The starting design is an antibody Fv, with heavy chain HC and light chain LC, set against a largely helical face of an actinomycete SDR family NAD(P)-dependent oxidoreductase.

Target: MKIEGASSIVTGGAGGFGEAMVRRLVGAGSKVVIAGLAEDRGKALADYLGDAARFVLTDVTNEESVGAAVAAASELGPLRVAVIVHGGPAAGAQPQWRALPACDL

Starting design: VH: QVQLVQSGAEVKKPGSSVKVSCKASGGIFRDYSISWVRQAPGQGLEWMGGIILKKDTTNYAQKFQGRVTITADESTSTAYMELSSLRSEDTAVYYCARTPQGKRFGYNLDVWGQGTMVTVSS VL: QSVLTQPPSVSGAPGQRVTISCTGGNSNIGDGVFVHWYQQLPGAAPKLLIYGENKRPSGVPDRFSGSQSGTSASLAITGLQADDEADYYCQSVDILDKVLFFGGGTQLTVL

Structure prediction before any mutation:
């Protein structure tokens, strides 16, 4: 799967493992939506990465909120990658992201 | 090719100020971030502060807050660093360096000036 | 104010491989922050050697490489040459305060 010129979404992208995934995807040539609730850190990371990243305040349990993050990613480029990051045994948070029609992981 | 050319060496007395210039050629000056980095004799690199020209914003290392002022003149494509209340510990080589437009990989300093020696002695 | 820790010196013989470590905390080599590396030859200004963790500017030979994992970064130099004798600095950013940090520097001696 080719990700150069594509866009990606990383949920929880402004913390720990999520930030590592954002960095790796940007390094591979993807533009990235940092989706989550950590607004201060997420905006700082997006500003740091310049035109390669955008922060979108996202509640993964809210369908409209997730839809806004997907729309933002589609504006950056063809959405090819979705990374779902959670901070524990949170299987319940992941089903919302797996329903995204533009992502085939 | 982008080049950064700095003003010449200066000898200063304690308590005075110094203003070092950094003239850019090549590229589009407004697209740059310019950082100032000093190096005391036998010591490492120390970031002092920088200016993001497109956003007209400056950031300073806490150690220099209140003593350093960084400015730029777009009409001459020149950045300036002024350090006040000089003391002997401020004896160092002062470099300017740029971050290119886009900063996709954060703040890398891809072009450096030749350095300006500032000596503070009585 | 160096929040990035490097060994003060490393050495190696010609042709060998050396590595230089750079260790920080979450806010400066946090998982979302790229590390950059600079070479300073004696009497010269620093020069960008590695950017964006592992990318080389034009003119830097591929025997220089970088990596990051966790709160650490590493510069590797293979096929060590006398001309590699220099000081090496890592650099990162505190993204909240928009402040750049250099490591303390590592003096590489080629024996």
């Amino acid at each position: 799967m080719k990700i150069e010129g594509a866009s990606s979404i990383v949920t929880g992208g402004a913390g720990g493992f999520g930030e590592a995934m954002v960095r790796r995807l940007v390094g591979a040539g993807s533009k990235v939506v940092i989706a989550g609730l950590a607004e201060d850190r997420g905006k700082a990371l997006a500003d740091y990465l310049g035109d390669a990243a955008r922060f979108v305040l996202t509640d993964v349990t809210n369908e409209e909120s997730v839809g806004a993050a997907v729309a933002a990613a589609s504006e950056l480029g063809p959405l090819r990658v979705a990374v779902i990051v959670h901070g524990g045994p949170a299987a319940g948070a992941q089903p919302q992201w797996r329903a995204l029609p533009a992502c085939d992981l | 090719q982008v080049q950064l050319v700095q003003s010449g060496a200066e000898v200063k007395k304690p308590g005075s100020s110094v203003k070092v210039s950094c003239k850019a050629s090549g590229g589009i000056f407004r697209d740059y971030s310019i950082s100032w980095v000093r190096q005391a004799p036998g010591q490492g690199l120390e970031w002092m502060g920088g200016i993001i020209l497109k956003k007209d914003t400056t950031n300073y290392a806490q150690k220099f807050q209140g003593r350093v002022t960084i400015t730029a003149d777009e009409s001459t494509s020149t950045a300036y660093m002024e350090l006040s209340s000089l003391r002997s510990e401020d004896t160092a080589v002062y470099y300017c360096a740029r971050t290119p437009q886009g900063k996709r990989f954060g703040y890398n300093l891809d072009v450096w000036g030749q350095g300006t020696m500032v000596t503070v002695s009585s | 104010q160096s929040v990035l820790t490097q060994p003060p010196s490393v050495s190696g013989a010609p042709g060998q491989r050396v590595t230089i470590s750079c260790t920080g905390g979450n806010s400066n080599i946090g998982d979302g922050v790229f590390v950059h590396w600079y070479q300073q030859l004696p009497g010269a200004a620093p020069k960008l050697l590695i950017y964006g963790e592992n990318k080389r500017p034009s003119g830097v030979p591929d025997r220089f490489s970088g990596s990051q994992s966790g709160t650490s970064a590493s510069l590797a130099i293979t096929g060590l040459q006398a001309d590699d004798e220099a000081d090496y600095y890592c650099q990162s950013v505190d993204i909240l305060d928009k402040v750049l940090f250099f490591g303390g520097g590592t003096q590489l001696t080629v024996l």

Numbering runs sequentially along each chain. Target Tyr48 lies among LC Phe34, LC Val93, LC Ile95 and HC Tyr107. Target Asp47 forms salt bridges with HC Lys55, HC Lys103 and LC Lys98, while target Arg23 pairs with LC Glu53. All structures and binding effects here are a model's estimates, presumably reasonable but never measured. Each candidate is built on and compared with the baseline, the best design so far.

## Candidate 1

LC p.Gly32Met comes with LC p.Leu96Glu. The glycine backbone hydrogen-bonds to target Glu19, and the leucine grazes target Asp40, Arg41 and Ala44. The pair is predicted to weaken binding. Glu96 gains a salt bridge to target Arg41, but Met32 rests against Glu19 without the hydrogen bond, and HC Arg104 loses its bond to target Val26. These losses may outweigh the new charge pair.

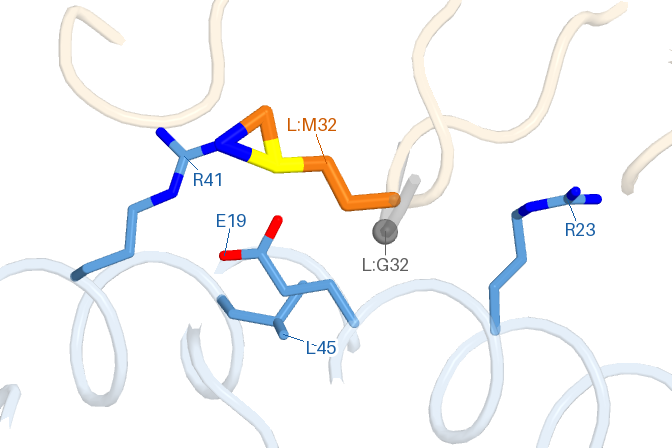
LC p.Gly32Met near target Glu19 and Arg23, with the old side chain gray, the new one orange and target residues blue. The close-ups each come from a single predicted structure, whose polar contacts are dashed; only those that persist from model to model count as bonds in the text.

## Candidate 2

HC p.Gly106Trp and LC p.Val33Phe replace residues that brush target Tyr48, and for the valine Arg23 too. Predicted affinity falls sharply, and no reliable complex emerges. Two added aromatic side chains may overcrowd the space around Tyr48.

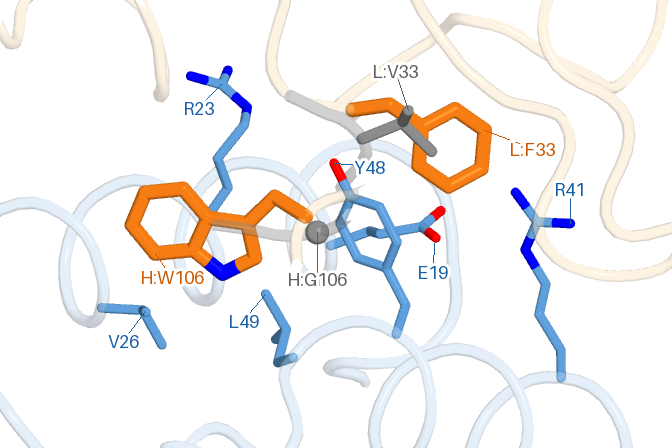
LC p.Val33Phe and HC p.Gly106Trp with target Arg23, Tyr48 and Leu49.

## Candidate 3

HC p.Thr99Ser alters a CDR-H3 residue without lasting target contact, and HC p.Gly106Ser alters the glycine beside target Tyr48. The modelled interface improves, and both swaps enter the baseline. Neither serine adds a firm contact, but HC Phe105 now meets target Gly27, while HC Arg104 loses its bond to target Ser30. The loop may settle more favorably.

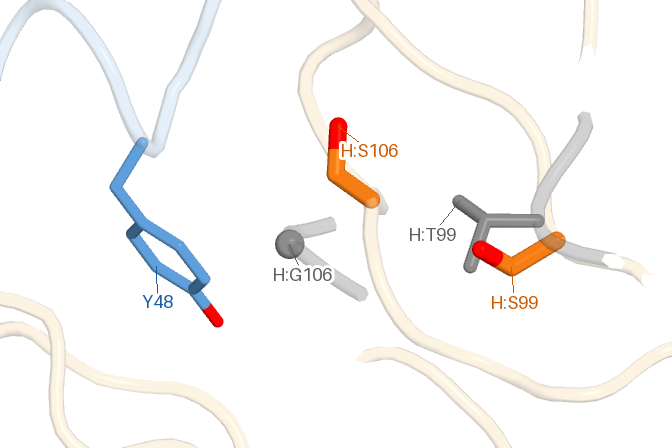
HC p.Gly106Ser and HC p.Thr99Ser with target Tyr48.

## Candidate 4

LC p.Gly32Lys changes the glycine bonded to target Glu19. LC p.Phe34Trp enlarges a ring lying against target Arg23, Val26, Gly27 and Tyr48. The candidate is far inferior by the score and has no dependable placement. Lysine could in principle pair with Glu19, but added bulk at either site may prevent a fit.

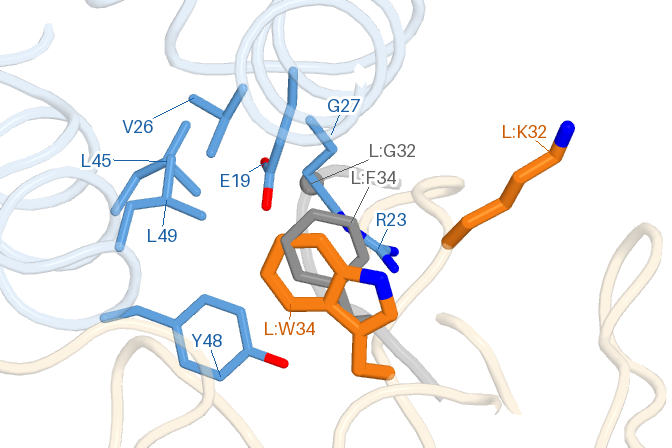
LC p.Phe34Trp and LC p.Gly32Lys with target Glu19, Arg23, Val26 and Tyr48.

## Candidate 5

HC p.Tyr107Ile and LC p.Val33Thr both replace side chains that lean on target Tyr48. The modelled interface deteriorates greatly. Both new residues still reach Tyr48, but HC Gly102 and Arg104 lose hydrogen bonds to target Asp51 and Val26. The shapes around Tyr48 may help position the rest of CDR-H3.

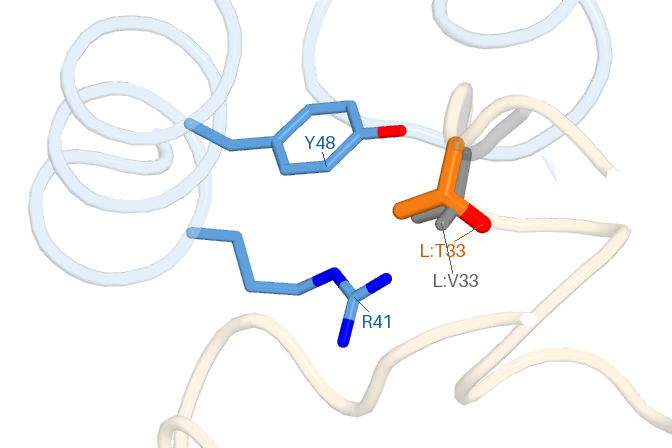
LC p.Val33Thr with target Arg41 and Tyr48.

## Candidate 6

HC p.Arg104His replaces an arginine that bonds to the target Val26 backbone and touches Gly29 and Ala52. LC p.Lys55Leu replaces a lysine bonded to the target Gly27 backbone. Predicted affinity falls. His104 finds a hydrogen bond to target Asp51, but both backbone bonds vanish. Long, positive donors probably suit the carbonyls at this helix end better.

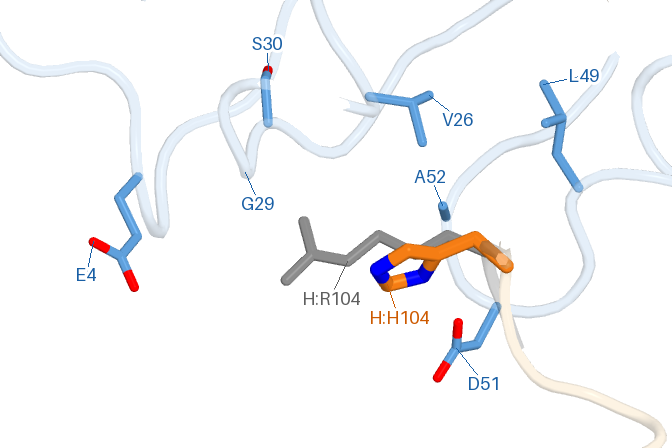
HC p.Arg104His with target Val26, Gly29, Asp51 and Ala52.

## Candidate 7

HC p.Arg104Glu reverses the charge beside target Val26, and LC p.Glu53Thr replaces the salt-bridge partner of target Arg23. The swaps are predicted to weaken binding severely, leaving the docking uncertain. Glutamate cannot donate a hydrogen bond to a carbonyl, and threonine cannot balance Arg23, so either could be responsible.

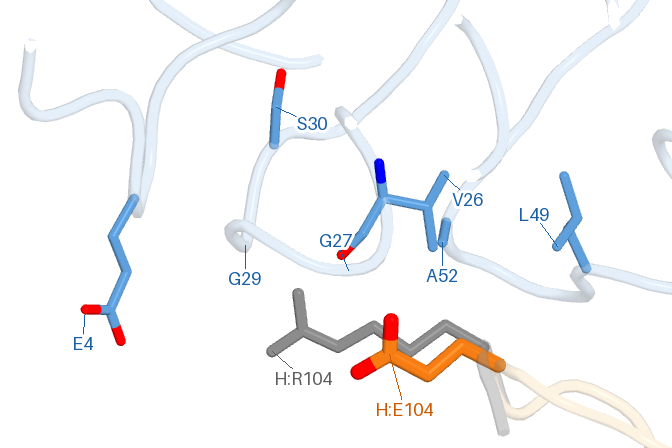
HC p.Arg104Glu with target Val26, Gly27, Gly29 and Ala52.

## Candidate 8

HC p.Gly102Ser changes a residue joined backbone to backbone with target Asp51. LC p.Gly30Leu changes one that skims target Glu19 and Arg41. This candidate is inferior by the score. Ser102 loses the hydrogen bond, Leu30 only grazes target Arg23, and LC Asp31 and Gly32 let go of Glu19. Replacing the glycines may shift both loops.

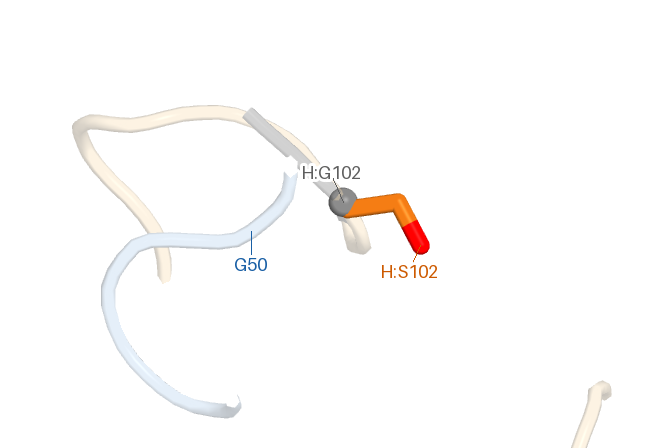
HC p.Gly102Ser with target Gly50.

## Candidate 9

HC p.Tyr107Lys replaces a ring against target Tyr48, and LC p.Ile95Gly removes a side chain nestled among target Arg41, Ala44, Leu45 and Tyr48. Predicted affinity drops steeply, with no trustworthy pose. Stripping nonpolar cover from this helix while adding a charge is the likely cost.

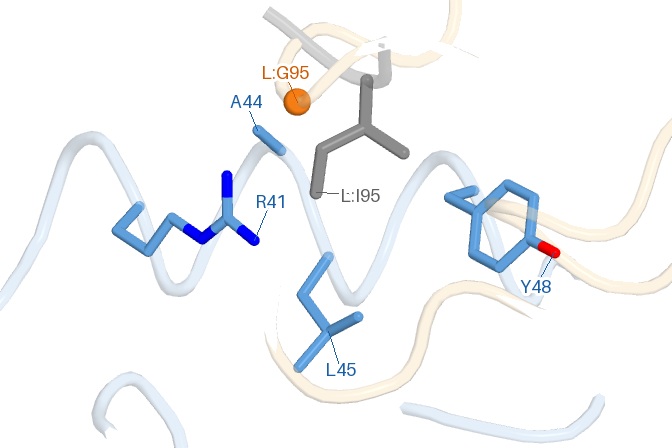
LC p.Ile95Gly, laid onto the earlier design's pose, with target Arg41, Ala44, Leu45 and Tyr48.

## Candidate 10

HC p.Gly102Tyr, at the backbone link to target Asp51, accompanies LC p.Phe34Trp, between target Arg23 and Tyr48. The modelled interface deteriorates. Tyr102 keeps the link, and Trp34 keeps most of the phenylalanine's contacts but misses target Val26. The larger ring may fit less well, though the contacts explain little.

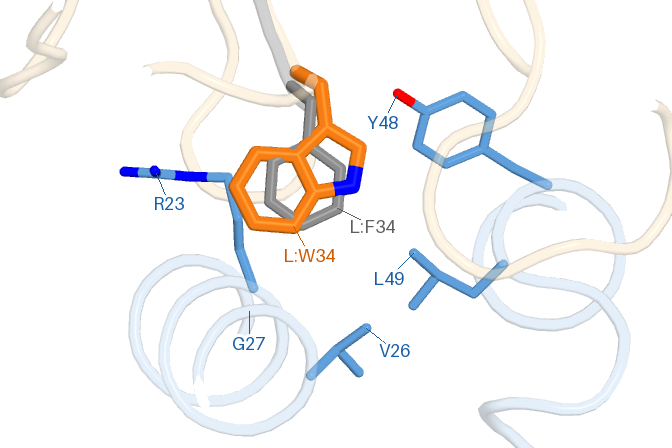
LC p.Phe34Trp with target Arg23, Val26, Gly27 and Tyr48.

## Candidate 11

LC p.Asp31Glu lengthens a residue that touches target Glu19 and Ala20 and bonds through its backbone to Arg23. LC p.Val93Gly removes a contact with target Tyr48. The result is much inferior by the score, and the model cannot place it with confidence. A gap beside Tyr48 or an overlong acid could explain this.

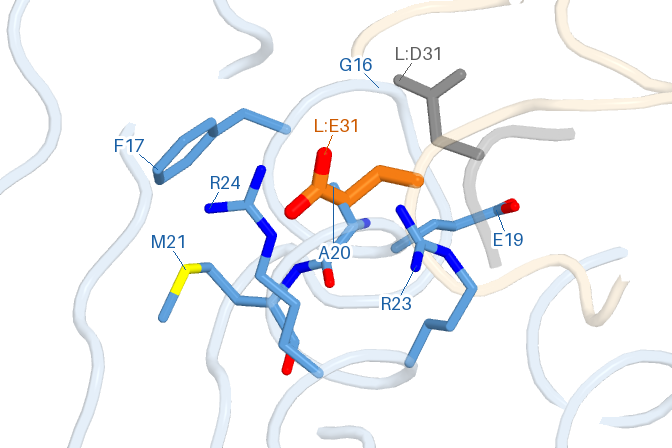
LC p.Asp31Glu, laid onto the earlier design's pose, with target Glu19, Ala20, Arg23 and Arg24.

## Candidate 12

HC p.Arg104Tyr replaces the donor to the target Val26 backbone, and LC p.Ile29Leu alters a residue in faint contact with target Arg41. Predicted affinity falls. Tyr104 lies against target Val26 and Ala52 without the hydrogen bond, and Leu29 loses touch with the target. Bulk alone appears not to replace the arginine.

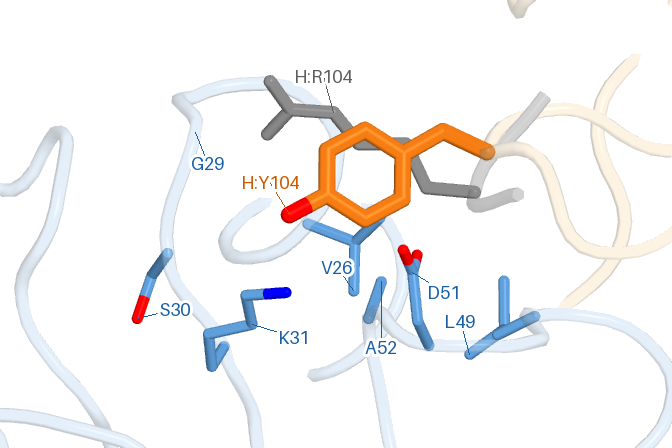
HC p.Arg104Tyr with target Val26, Gly29 and Ala52.

## Candidate 13

HC p.Arg104His, beside target Val26, is paired with LC p.Val33Leu, against target Tyr48. Binding is predicted to weaken greatly, and no credible arrangement is found. The same histidine does less harm in candidate 6, which hints that LC position 33 tolerates little change in shape.

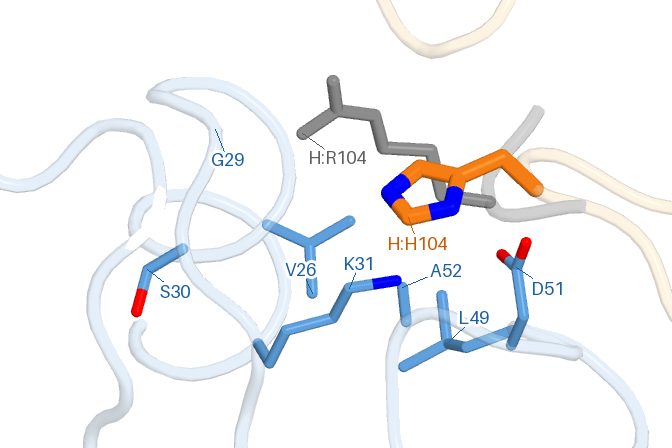
HC p.Arg104His with target Val26, Gly29, Asp51 and Ala52.

## Candidate 14

HC p.Tyr107Phe removes a hydroxyl from the ring against target Tyr48. LC p.Phe34Gln replaces the ring spanning target Arg23, Val26, Gly27 and Tyr48. The modelled interface deteriorates badly, and its geometry is unresolved. Losing a central nonpolar ring seems the larger chemical change, but the hydroxyl may matter too.

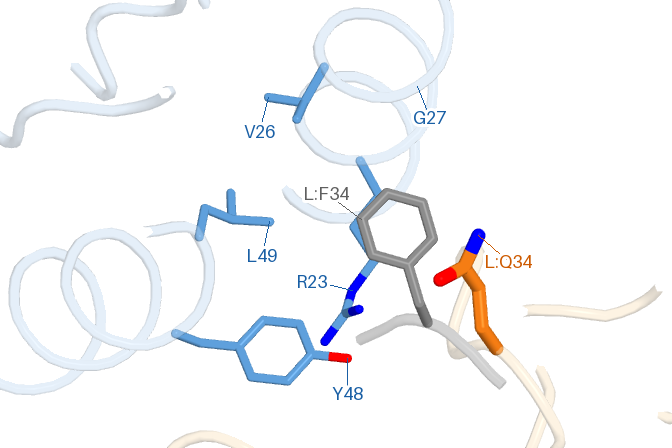
LC p.Phe34Gln with target Arg23, Val26, Gly27 and Tyr48.

## Candidate 15

LC p.Asn28Arg changes a residue just touching target Arg41, and LC p.Lys55Arg changes the donor to the target Gly27 backbone. The candidate is superior by the score and becomes the baseline. Arg55 keeps the bond, Arg28 has no persistent contact, and HC Arg104 leaves target Ala52. Arginine may suit the Gly27 carbonyl, but the contacts do not explain the gain.

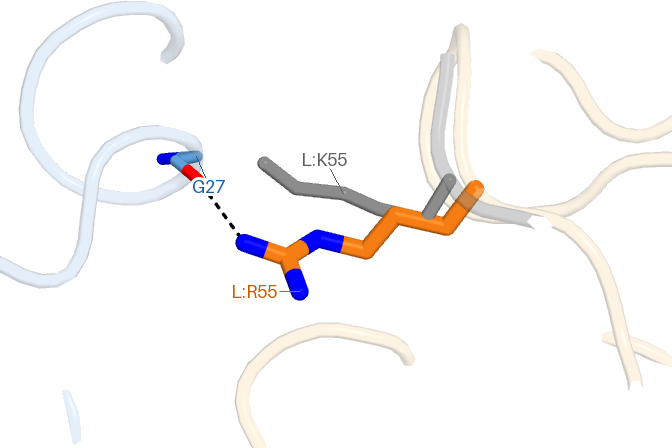
LC p.Lys55Arg with target Gly27.

## Candidate 16

HC p.Leu109Met alters a residue with no regular target contact, and LC p.Gly30Val alters the glycine near target Glu19 and Arg41. Predicted affinity rises, so both swaps are carried forward. Met109 makes no lasting contact and Val30 only brushes target Arg23, but HC Ser106 now bonds to the target Tyr48 backbone and LC Arg28 reaches Arg41, despite their like charges.

The gain is probably indirect, through repositioned loops. LC Asp31 and Gly32 release target Glu19, as in candidate 8, so those contacts seem dispensable.

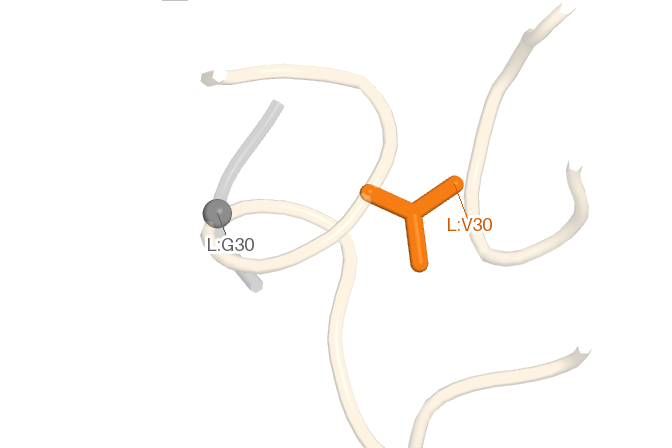
LC p.Gly30Val, with the old binder laid onto the new pose and no target residue close enough to draw.

## Candidate 17

HC p.Arg104Asn shortens a residue now bonded to the target Val26 and Gly27 backbones. LC p.Arg28Asn reverts an arginine that now bonds to the target Ala14 backbone, pairs with Glu19 and touches Arg41. Predicted affinity falls a long way. Asn104 merely touches Val26, Asn28 disengages, and HC Lys103 loses a salt bridge to target Asp51. Asparagine probably lacks the reach and charge these sites favor.

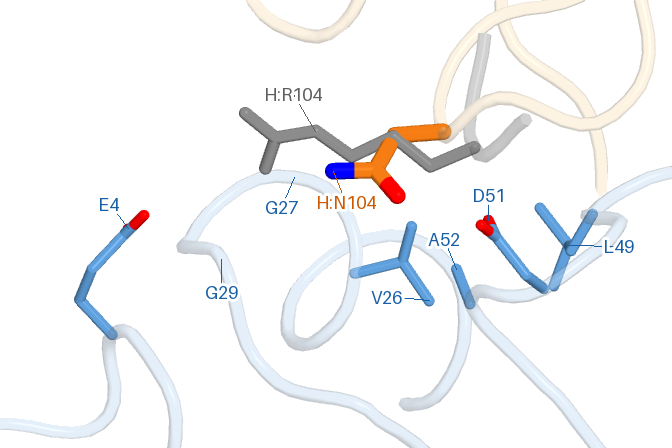
HC p.Arg104Asn with target Val26, Gly27 and Asp51.

## Candidate 18

LC p.Arg28Ile replaces the partner of target Ala14 and Glu19, and LC p.Leu96Phe enlarges a residue against target Arg41. The swaps are predicted to weaken binding. Phe96 spreads over target Asp40, Arg41 and Ala44, but Ile28 makes no polar bonds and LC Asp31 loses salt bridges to target Arg23 and Arg24. The extra packing apparently does not compensate.

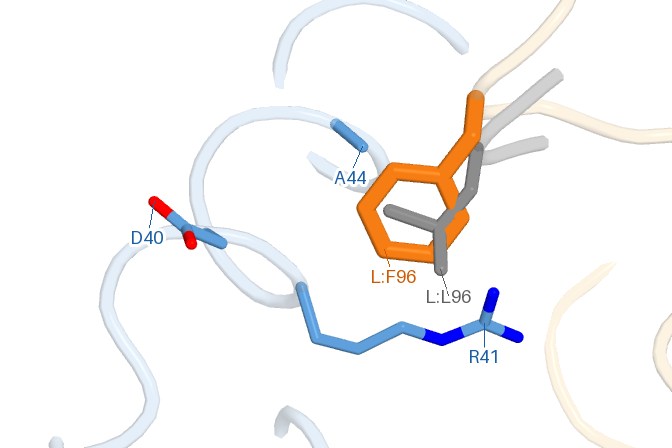
LC p.Leu96Phe with target Asp40, Arg41 and Ala44.

## The final design

Candidate 16 is the best overall, far superior to the start by the score and with a confidently predicted interface. It carries HC p.Thr99Ser, p.Gly106Ser and p.Leu109Met, and LC p.Asn28Arg, p.Gly30Val and p.Lys55Arg.

Final design: VH: QVQLVQSGAEVKKPGSSVKVSCKASGGIFRDYSISWVRQAPGQGLEWMGGIILKKDTTNYAQKFQGRVTITADESTSTAYMELSSLRSEDTAVYYCARSPQGKRFSYNMDVWGQGTMVTVSS VL: QSVLTQPPSVSGAPGQRVTISCTGGNSRIVDGVFVHWYQQLPGAAPKLLIYGENRRPSGVPDRFSGSQSGTSASLAITGLQADDEADYYCQSVDILDKVLFFGGGTQLTVL

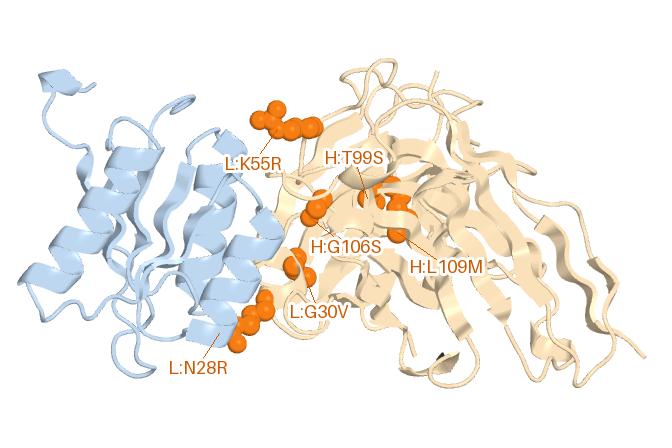
The whole final complex, with the target pale blue, the binder pale orange and side chains that differ from the start as orange spheres.

## What the target wants

Because swaps come in pairs, preferences at single positions are inferences. The predictions favor a close nonpolar fit around target Tyr48, supplied by LC Val33, Phe34, Val93 and Ile95 and HC Tyr107, with a small serine at HC 106 bonding to its backbone.

Around that core they favor long, positive donors: HC Arg104 and LC Arg55 for the target Val26 and Gly27 backbones, and LC Arg28 for target Ala14 and Glu19. Acidic LC Asp31 and Glu53 complement target Arg23, with Asp31 also serving Arg24. HC Lys55 and LC Lys98 meet target Asp47, while HC Gly102 and Lys103 hold target Asp51.

The predictions disfavor enlarging, shrinking or adding polarity to the nonpolar core, replacing HC Arg104, and trading established polar bonds for extra bulk.